# Mutating a minibinder against a cobalamin-binding domain

The surface this binder covers, on a bacterial cobalamin (B12)-binding domain, consists of a helix bearing charged and nonpolar side chains, several nearby loops and the start of another helix. The 89-residue binder lays its first and third helices across it.

Target sequence: MGVARHDEAQADGRGTATTPGPIRVVVAKPGLDGHDRGAKVIARALRDAGMEVIYTGLHQTPEQIVDTAIQEDADAIGLSILSGAHNTLFAKVIALLKERDADDIKVFGGGIIPEADIAPLKEQGVAEIFTPGATTTSIVEWVTANVRSLSA

Starting binder: PEEEEEDRELLEELVDVFMDDLREEDPDITEEQAEIIREVLRERLIEMAERVMEQYGFPRMIQALWYALFMYGDEFMELAREILAELQQ

The predicted pose of the binder on its target:
Amino acid sequence: MGVARHDEAQADGRGTATTPGPIRVVVAKPGLDGHDRGAKVIARALRDAGMEVIYTGLHQTPEQIVDTAIQEDADAIGLSILSGAHNTLFAKVIALLKERDADDIKVFGGGIIPEADIAPLKEQGVAEIFTPGATTTSIVEWVTANVRSLSA
Amino acid sequence: PEEEEEDRELLEELVDVFMDDLREEDPDITEEQAEIIREVLRERLIEMAERVMEQYGFPRMIQALWYALFMYGDEFMELAREILAELQQ
Repeated sequence: MGVARHDEAQADGRGTATTPGPIRVVVAKPGLDGHDRGAKVIARALRDAGMEVIYTGLHQTPEQIVDTAIQEDADAIGLSILSGAHNTLFAKVIALLKERDADDIKVFGGGIIPEADIAPLKEQGVAEIFTPGATTTSIVEWVTANVRSLSA
Repeated sequence: PEEEEEDRELLEELVDVFMDDLREEDPDITEEQAEIIREVLRERLIEMAERVMEQYGFPRMIQALWYALFMYGDEFMELAREILAELQQ
């Protein structure tokens, strides 16, 4: 048996479930935002917690972000958005995931997002929005608890 | 005290990211230089967060630290470069 890279329990019933591989998160800054070190702070915190983080860098389109998430077999996509385009960019990512039958990939995000926009974004399928006030620990805990579905 | 620890932890995480970016630009930064730059960044981030709290009415330092990173991150990066340049004279 080579390196165990797959999250499958063995069937013999002895209760020795295989340890699932690390949670994989794509962290992205879509649109035309400039440098956003908030995304890097989150990426570093997720890595420190043992997750595999694919940081896409600046100016990725929603299509590129979704393609990366599918190709990397990611459990989640985290979006950092400061430009005010958050409603459009989240909606595009959600729609692309549904279109490609990959909507088991969880979408979360943060940045400068008005409180009034949070509930509508969640109704559209965004799993969580973090506001300035979150600790990196609370974000890591949420990702750990919420992004890997038993049905996935 | 929990809030103060949370603030301090985020502050260190912000400084870590600035230093990561600076080391990527200049891999030869010594540990002595890094310690000086980190201390200045901490002091200036705290000062900015305090101004942000007063100006925008944030009740918690942690909120203002995130805001300062979002809105003034490039300015703190330029400060780090300027300090490094002075240390390398």

Every structure and every effect on binding described here comes from calculation, with no experiment behind it. Each mutant is compared with the template, the best design so far. Mutated residues always belong to the binder, and the residues they touch belong to the target.

## Glutamate in place of Leu14, leucine in place of Asp16, isoleucine in place of Val17

Binder Leu14 rests on target Val41, Asp16 forms a salt bridge with Arg44, and Val17 sits among Arg37, Lys40 and Val41. How does this mutant fare?

Prediction: It is a much poorer predicted binder, with no reliable placement on the target. Putting a charge against Val41 while removing a salt bridge plausibly explains this.

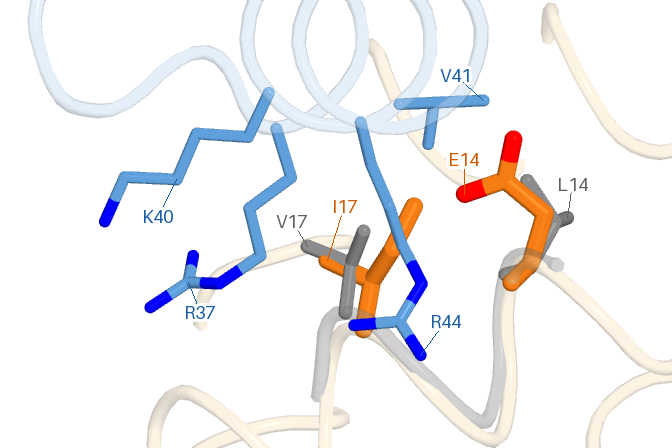
Ile17 and Glu14 laid onto the template's pose near Arg37, Lys40, Val41 and Arg44, with old side chains gray, new ones orange and target residues blue. These views use one predicted model apiece and draw its polar contacts as dashes; the text counts only contacts that most of the models share.

## Lysine in place of Glu13, serine in place of Val17, alanine in place of Leu69

Glu13 hydrogen-bonds to Thr136, while Val17 and Leu69 both lean on Arg37. What follows from these mutations?

Prediction: The mutant underperforms in silico. Lys13 pairs with Asp48, Ser17 hydrogen-bonds to Arg37 but leaves Val41, and Ala69 still touches Arg37. Binder Asp74 and Met77 lose Arg37, so the new polar bonds may not repay the losses.

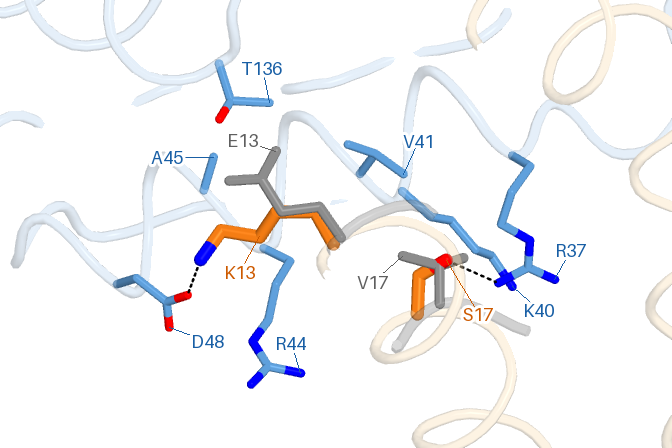
Ser17 and Lys13 with target Arg37, Lys40, Ala45, Asp48 and Thr136.

## Serine in place of Pro1, glutamate in place of Gln63, phenylalanine in place of Met77

Pro1 has no lasting target contact, Gln63 touches Pro132, and Met77 touches Arg37. Does the ranking move?

Prediction: The mutant performs about equally in silico, and the template stays. Glu63 and Phe77 keep the same partners, which suggests some tolerance at these positions.

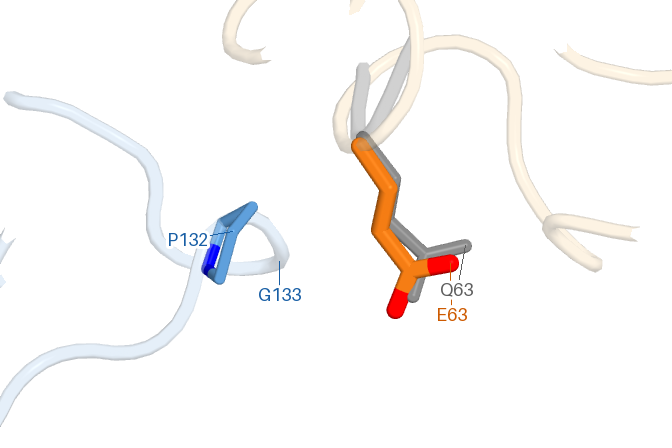
Glu63 with target Pro132 and Gly133.

## Lysine in place of Phe18, threonine in place of Trp66, asparagine in place of Phe70

Phe18 lies on Arg37. Trp66 covers Val41, Ile42, Pro132 and Thr136 and hydrogen-bonds to the Ala134 backbone, while Phe70 meets Leu82, Gly111 and Ile112. What do polar side chains do here?

Prediction: The mutant underperforms badly in silico and has no dependable pose. Losing the rings probably uncovers nonpolar surface, and Lys18 may repel Arg37.

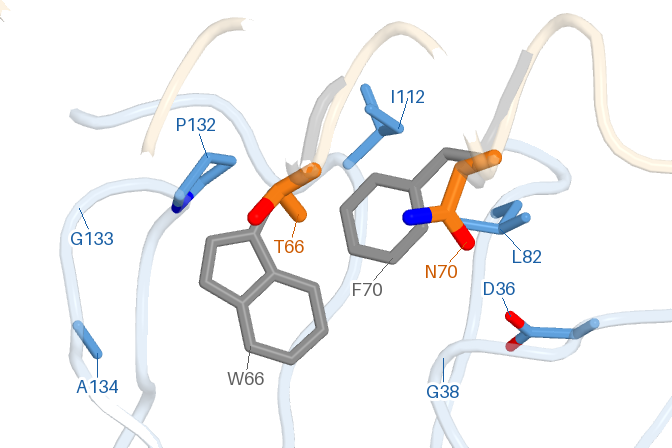
Thr66 and Asn70 laid onto the template's pose near Leu82, Ile112, Pro132 and Ala134.

## Phenylalanine in place of Leu10, leucine in place of Val17, arginine in place of Gln63

Leu10 grazes Thr136, Val17 touches Arg37, Lys40 and Val41, and Gln63 rests on Pro132. What does extra bulk do?

Prediction: This is a poorer predicted binder. Phe10 settles on Thr136, but Leu17 loses Arg37 and Arg63 only skims Pro132 and Gly133. Binder Trp66 trades Val41 and Thr136 for Gly133, hinting at a less favorable fit.

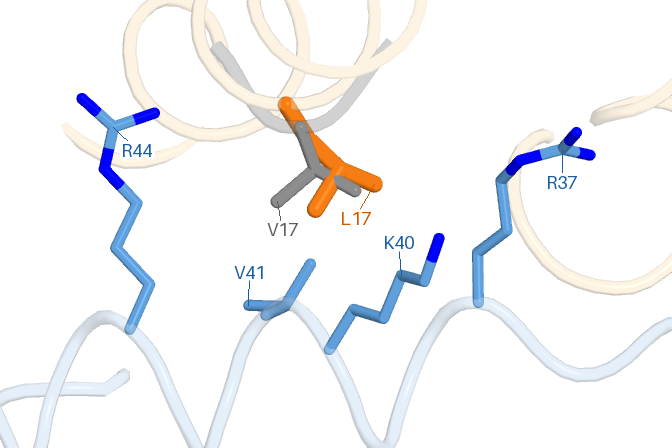
Leu17 with target Arg37, Lys40, Val41 and Arg44.

## Asparagine in place of Leu14, asparagine in place of Val17, lysine in place of Ile62

Leu14 and Val17 share Val41, and Ile62 lies against Gly133 and Thr135. How does the interface respond?

Prediction: Predicted binding is far poorer, and the model cannot place the mutant with confidence. Burying polar groups on this surface probably costs more than they return.

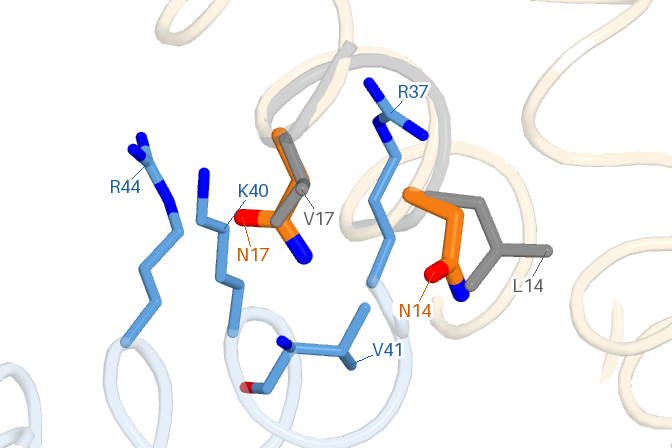
Asn17 and Asn14 laid onto the template's pose near Arg37, Lys40 and Val41.

## Glutamine in place of Glu13, glycine in place of Ala64, glutamate in place of Gly73

Glu13 bonds to Thr136, Ala64 makes no regular contact, and Gly73 just reaches Arg37. Which way does this mutant go?

Prediction: It outperforms the template in silico and replaces it, carrying all three mutations forward. Gln13 keeps the Thr136 bond. Glu73 packs against His35 and Arg37, forming a salt bridge with the arginine and a hydrogen bond to its backbone. That likely outweighs the like charge of nearby target Asp36, though no mutant isolates it. Binder Tyr67 and Phe70 gain Pro132, while Gln63 slips from it and Trp66 leaves Thr136.

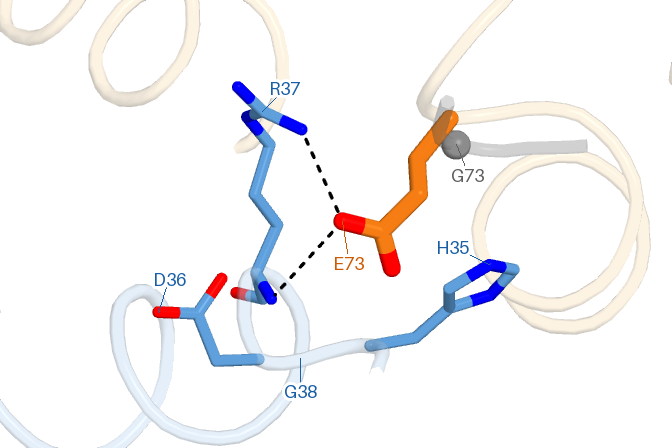
Glu73 with target His35, Asp36, Arg37 and Gly38.

## Leucine in place of Gln13, methionine in place of Leu14, isoleucine in place of Leu45

Gln13 bonds to Thr136 and Leu14 touches Val41, while binder Leu45, in the second helix, has no steady partner. What is the result?

Prediction: A better predicted binder emerges, and it becomes the template with all three mutations. Leu13 gives up the hydrogen bond but spreads over Arg44, Ala45 and Thr136. Met14 keeps Val41, and binder Glu9 gains a hydrogen bond to Thr137. Broader nonpolar packing may account for the gain.

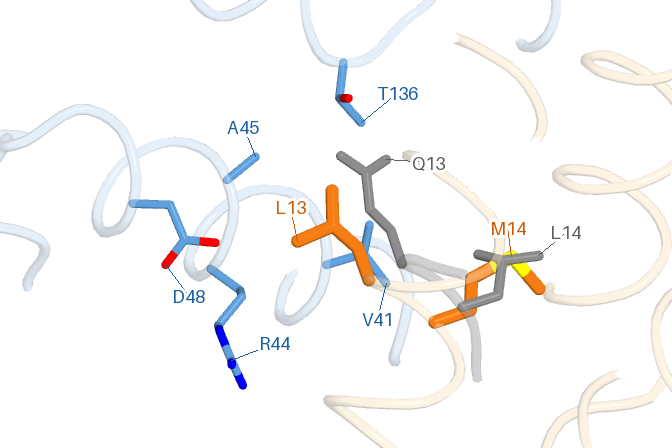
Leu13 and Met14 with target Val41, Arg44, Ala45 and Thr136.

## Histidine in place of Glu9, tyrosine in place of Leu13, tyrosine in place of Val17

Glu9 bonds to Thr137, while Leu13 and Val17 lie along the target helix that carries Val41. How do rings perform here?

Prediction: The mutant underperforms heavily in silico. Tyr13 packs widely and hydrogen-bonds to Asp48, but His9 drops the Thr137 bond and Tyr17 exchanges Arg37 for Arg44. The tyrosines may crowd the helices.

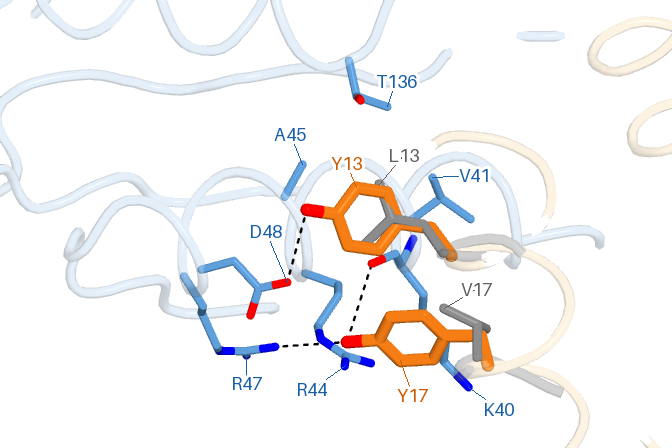
Tyr13 and Tyr17 with target Lys40, Val41, Arg44, Ala45 and Asp48.

## Methionine in place of Leu10, valine in place of Tyr67, lysine in place of Glu73

Leu10 brushes Val41 and Thr136, Tyr67 covers Ile112 and Pro132, and Glu73 pairs with Arg37. What happens?

Prediction: This is a far poorer predicted binder. Met10 reaches Val41, but Val67 loses Ile112 and binder Phe70 leaves Pro132. Lys73 retains a backbone-mediated hydrogen bond with Arg37 without the salt bridge, so the charge reversal probably contributes.

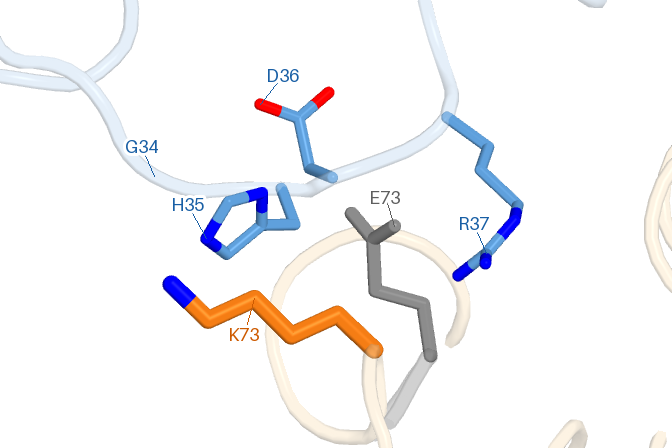
Lys73 with target His35, Asp36 and Arg37.

## Valine in place of Phe70, histidine in place of Glu73, glutamate in place of Met77

Phe70 spans Leu82, Ile112 and Pro132, while Glu73 and Met77 flank Arg37. What comes of moving the acid along the helix?

Prediction: The mutant ranks far below the template in silico. Glu77 does bridge to Arg37, but His73 merely packs and Val70 keeps only Leu82. The relocated charge apparently cannot offset these losses.

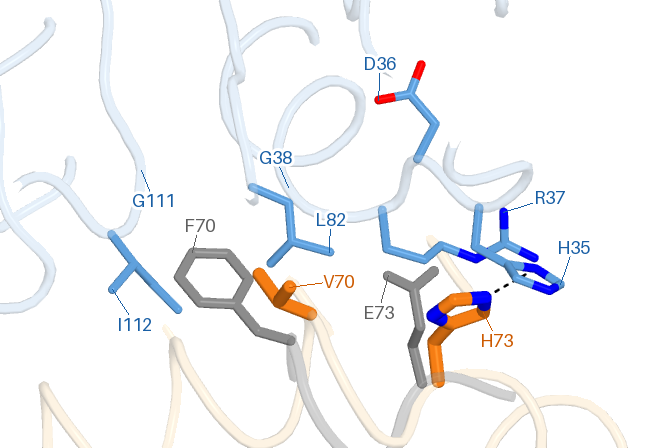
His73 and Val70 with target His35, Arg37, Leu82 and Ile112.

## Phenylalanine in place of Leu10, aspartate in place of Tyr67, valine in place of Phe70

Leu10 lightly touches Val41 and Thr136, and Tyr67 and Phe70 share Ile112 and Pro132. How does this combination rank?

Prediction: It is a much poorer predicted binder. Phe10 packs against Val41 and Thr136, but Asp67 and Val70 hold no steady contact, and binder Trp66 loses Val41 and Pro132. The aromatic residues may work as a cluster.

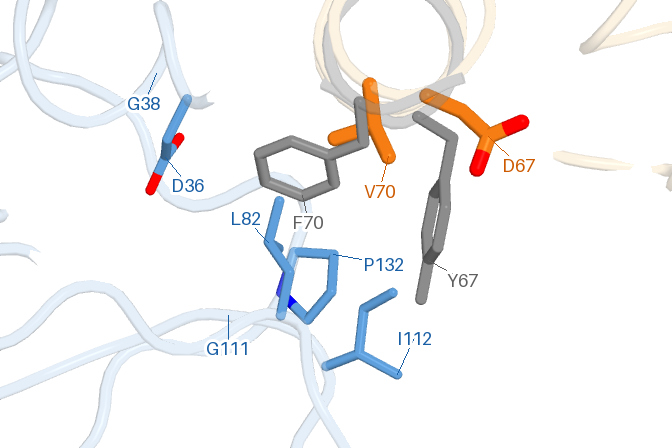
Val70 and Asp67 with target Leu82, Ile112 and Pro132.

## Glutamine in place of Met14, leucine in place of Ile62, methionine in place of Gln63

Met14 rests on Val41 and Ile62 on Gly133 and Thr135, while Gln63 skims Pro132 and Gly133. What is the effect?

Prediction: The mutant underperforms in silico. Leu62 adds Ala134 and Met63 remains peripheral. Gln14 hardly reaches Val41 and binder Phe70 loses Pro132, so thinner nonpolar packing is a possible cause.

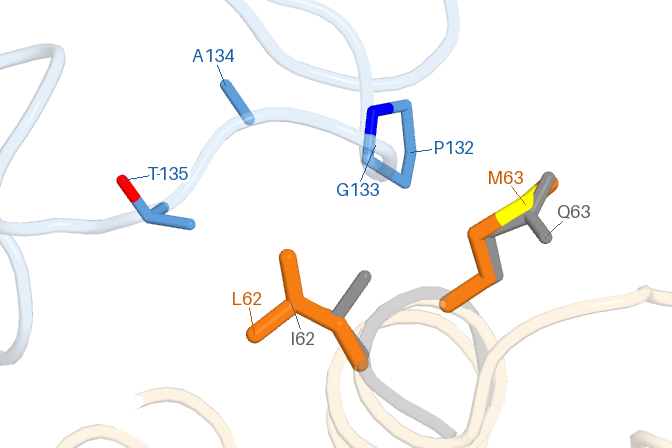
Leu62 and Met63 with target Pro132, Gly133, Ala134 and Thr135.

## Tyrosine in place of Leu10, leucine in place of Met14, glutamine in place of Trp66

Leu10 grazes Val41, Met14 rests on it, and Trp66 covers it along with Ile42 and Pro132. Where does this mutant land?

Prediction: It underperforms by a wide margin in silico. Tyr10 and Leu14 both contact Val41. Gln66 hydrogen-bonds to the backbone of Gly133 and Ala134 but lacks tryptophan's packing, the likeliest loss given that Leu14 served in earlier templates.

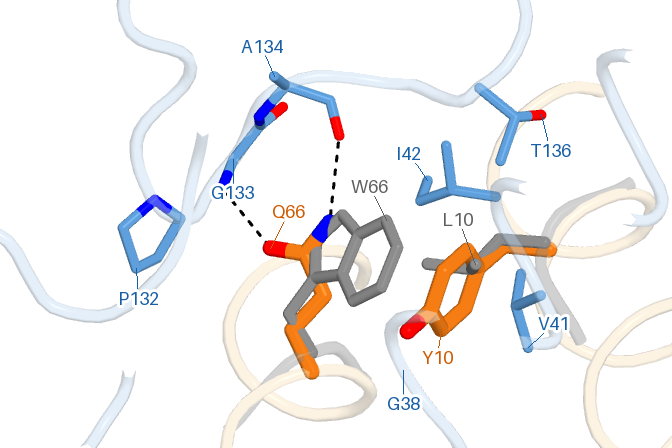
Gln66 and Tyr10 with target Val41, Ile42, Gly133, Ala134 and Thr136.

## Isoleucine in place of Met14, isoleucine in place of Tyr67, tryptophan in place of Glu73

Met14 meets Val41, Tyr67 meets Ile112 and Pro132, and Glu73 bonds to Arg37. What do these nonpolar replacements do?

Prediction: They give a far poorer predicted binder. Ile14 scarcely touches Val41, Ile67 loses Ile112, and Trp73 packs without polar bonds. Binder Val17 and Met77 also leave Arg37, suggesting that bulk is no substitute for the acid.

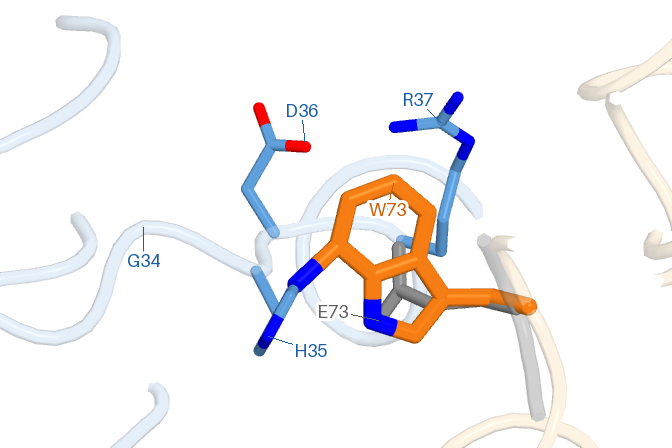
Trp73 with target His35, Asp36 and Arg37.

## Leucine in place of Val17, histidine in place of Phe70, valine in place of Met77

Val17 and Met77 touch Arg37, and Phe70 lies on Leu82, Ile112 and Pro132. How does the mutant compare?

Prediction: In silico, it underperforms severely. Leu17 again loses Arg37, Val77 only brushes it, and His70 retains just Leu82. Packing seems to suffer around both the arginine and the loops.

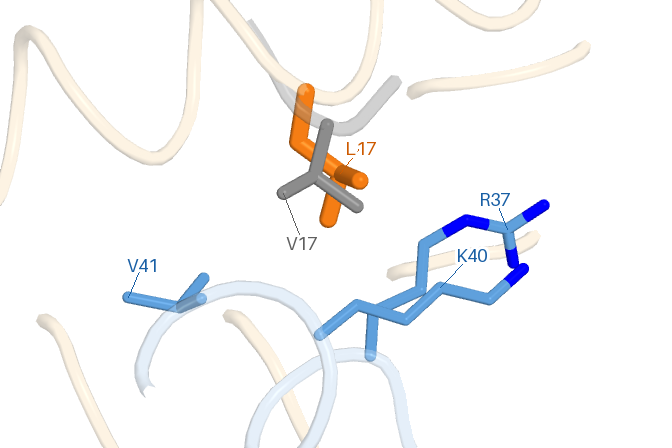
Leu17 with target Arg37, Lys40 and Val41.

## Histidine in place of Trp66, phenylalanine in place of Tyr67, alanine in place of Phe70

Together, these rings cover Val41, Ile42, Leu82, Ile112 and Pro132. What do smaller side chains achieve?

Prediction: The result is a much poorer predicted binder. Phe67 preserves tyrosine's contacts. His66 keeps Pro132 and the Ala134 bond but loses Val41 and Ile42, and Ala70 has no steady partner, pointing to positions 66 and 70 as the likely causes.

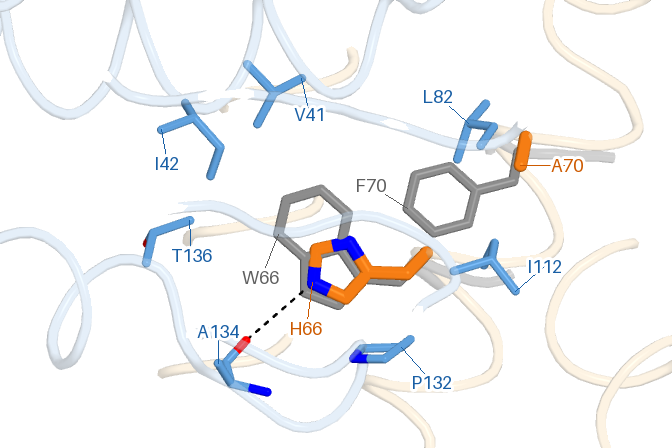
His66 and Ala70 with target Val41, Ile42, Leu82, Pro132 and Ala134.

## Histidine in place of Asp16, glutamine in place of Trp66, serine in place of Glu73

Asp16 pairs with Arg44, Glu73 pairs with Arg37, and Trp66 lies between Val41 and Pro132. What is the outcome?

Prediction: The mutant greatly underperforms in silico, and its position on the target is uncertain. Removing both acids along with the large ring probably leaves too little to hold it.

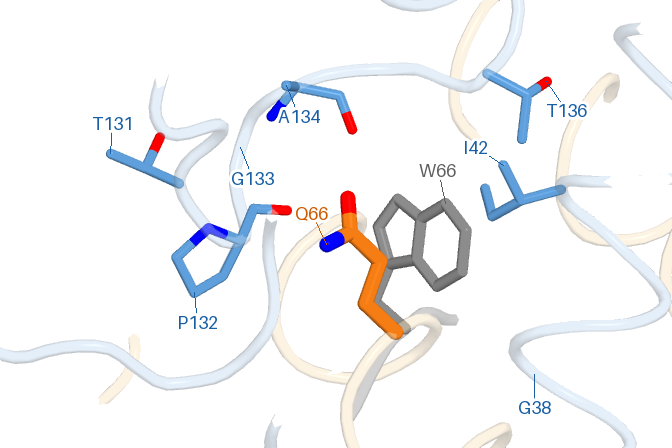
Gln66 laid onto the template's pose near Ile42, Pro132, Gly133 and Ala134.

## What this target wants from a binder

The best design carries Leu13, Met14, Ile45, Gly64 and Glu73. It is a far better predicted binder than the start, with a confidently modelled interface.

Final binder: PEEEEEDRELLELMVDVFMDDLREEDPDITEEQAEIIREVLRERIIEMAERVMEQYGFPRMIQGLWYALFMYEDEFMELAREILAELQQ

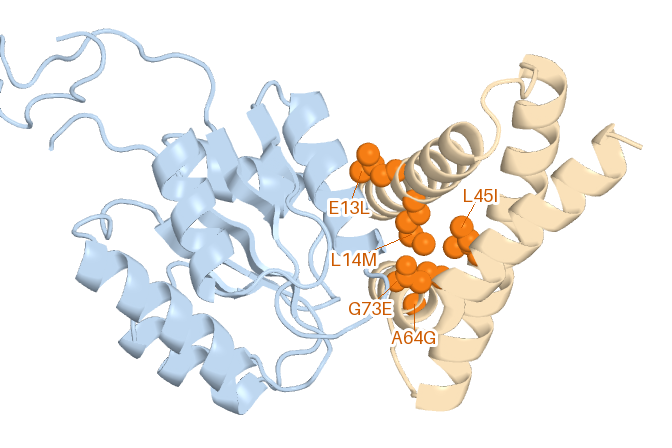
The final complex, with the target pale blue, the binder pale orange and side chains that differ from the start as orange spheres.

Because the mutations come in groups, each position's role is an inference. The predictions favor large aromatic side chains on the binder's third helix: Trp66 against target Val41, Ile42 and Pro132, and Tyr67 and Phe70 over the Ile112 and Pro132 loops. On the first helix they favor moderately sized nonpolar residues around target Val41 and Ala45, namely Leu13, Met14 and the compact Val17.

They also favor acids facing the target's basic residues: Asp16 and Asp20 at Arg44, Asp21 at Arg37 and Lys40, and Glu73 and Asp74 at Arg37. Binder positions 63 and 77 appear to allow some variation, and the contacts show no direct role for Ile45 or Gly64.

The predictions argue against shrinking the aromatic cluster, making position 14 polar, replacing Val17 or removing the acid at 73. Mutants that gain a hydrogen bond or salt bridge while giving up nonpolar packing repeatedly underperform in silico.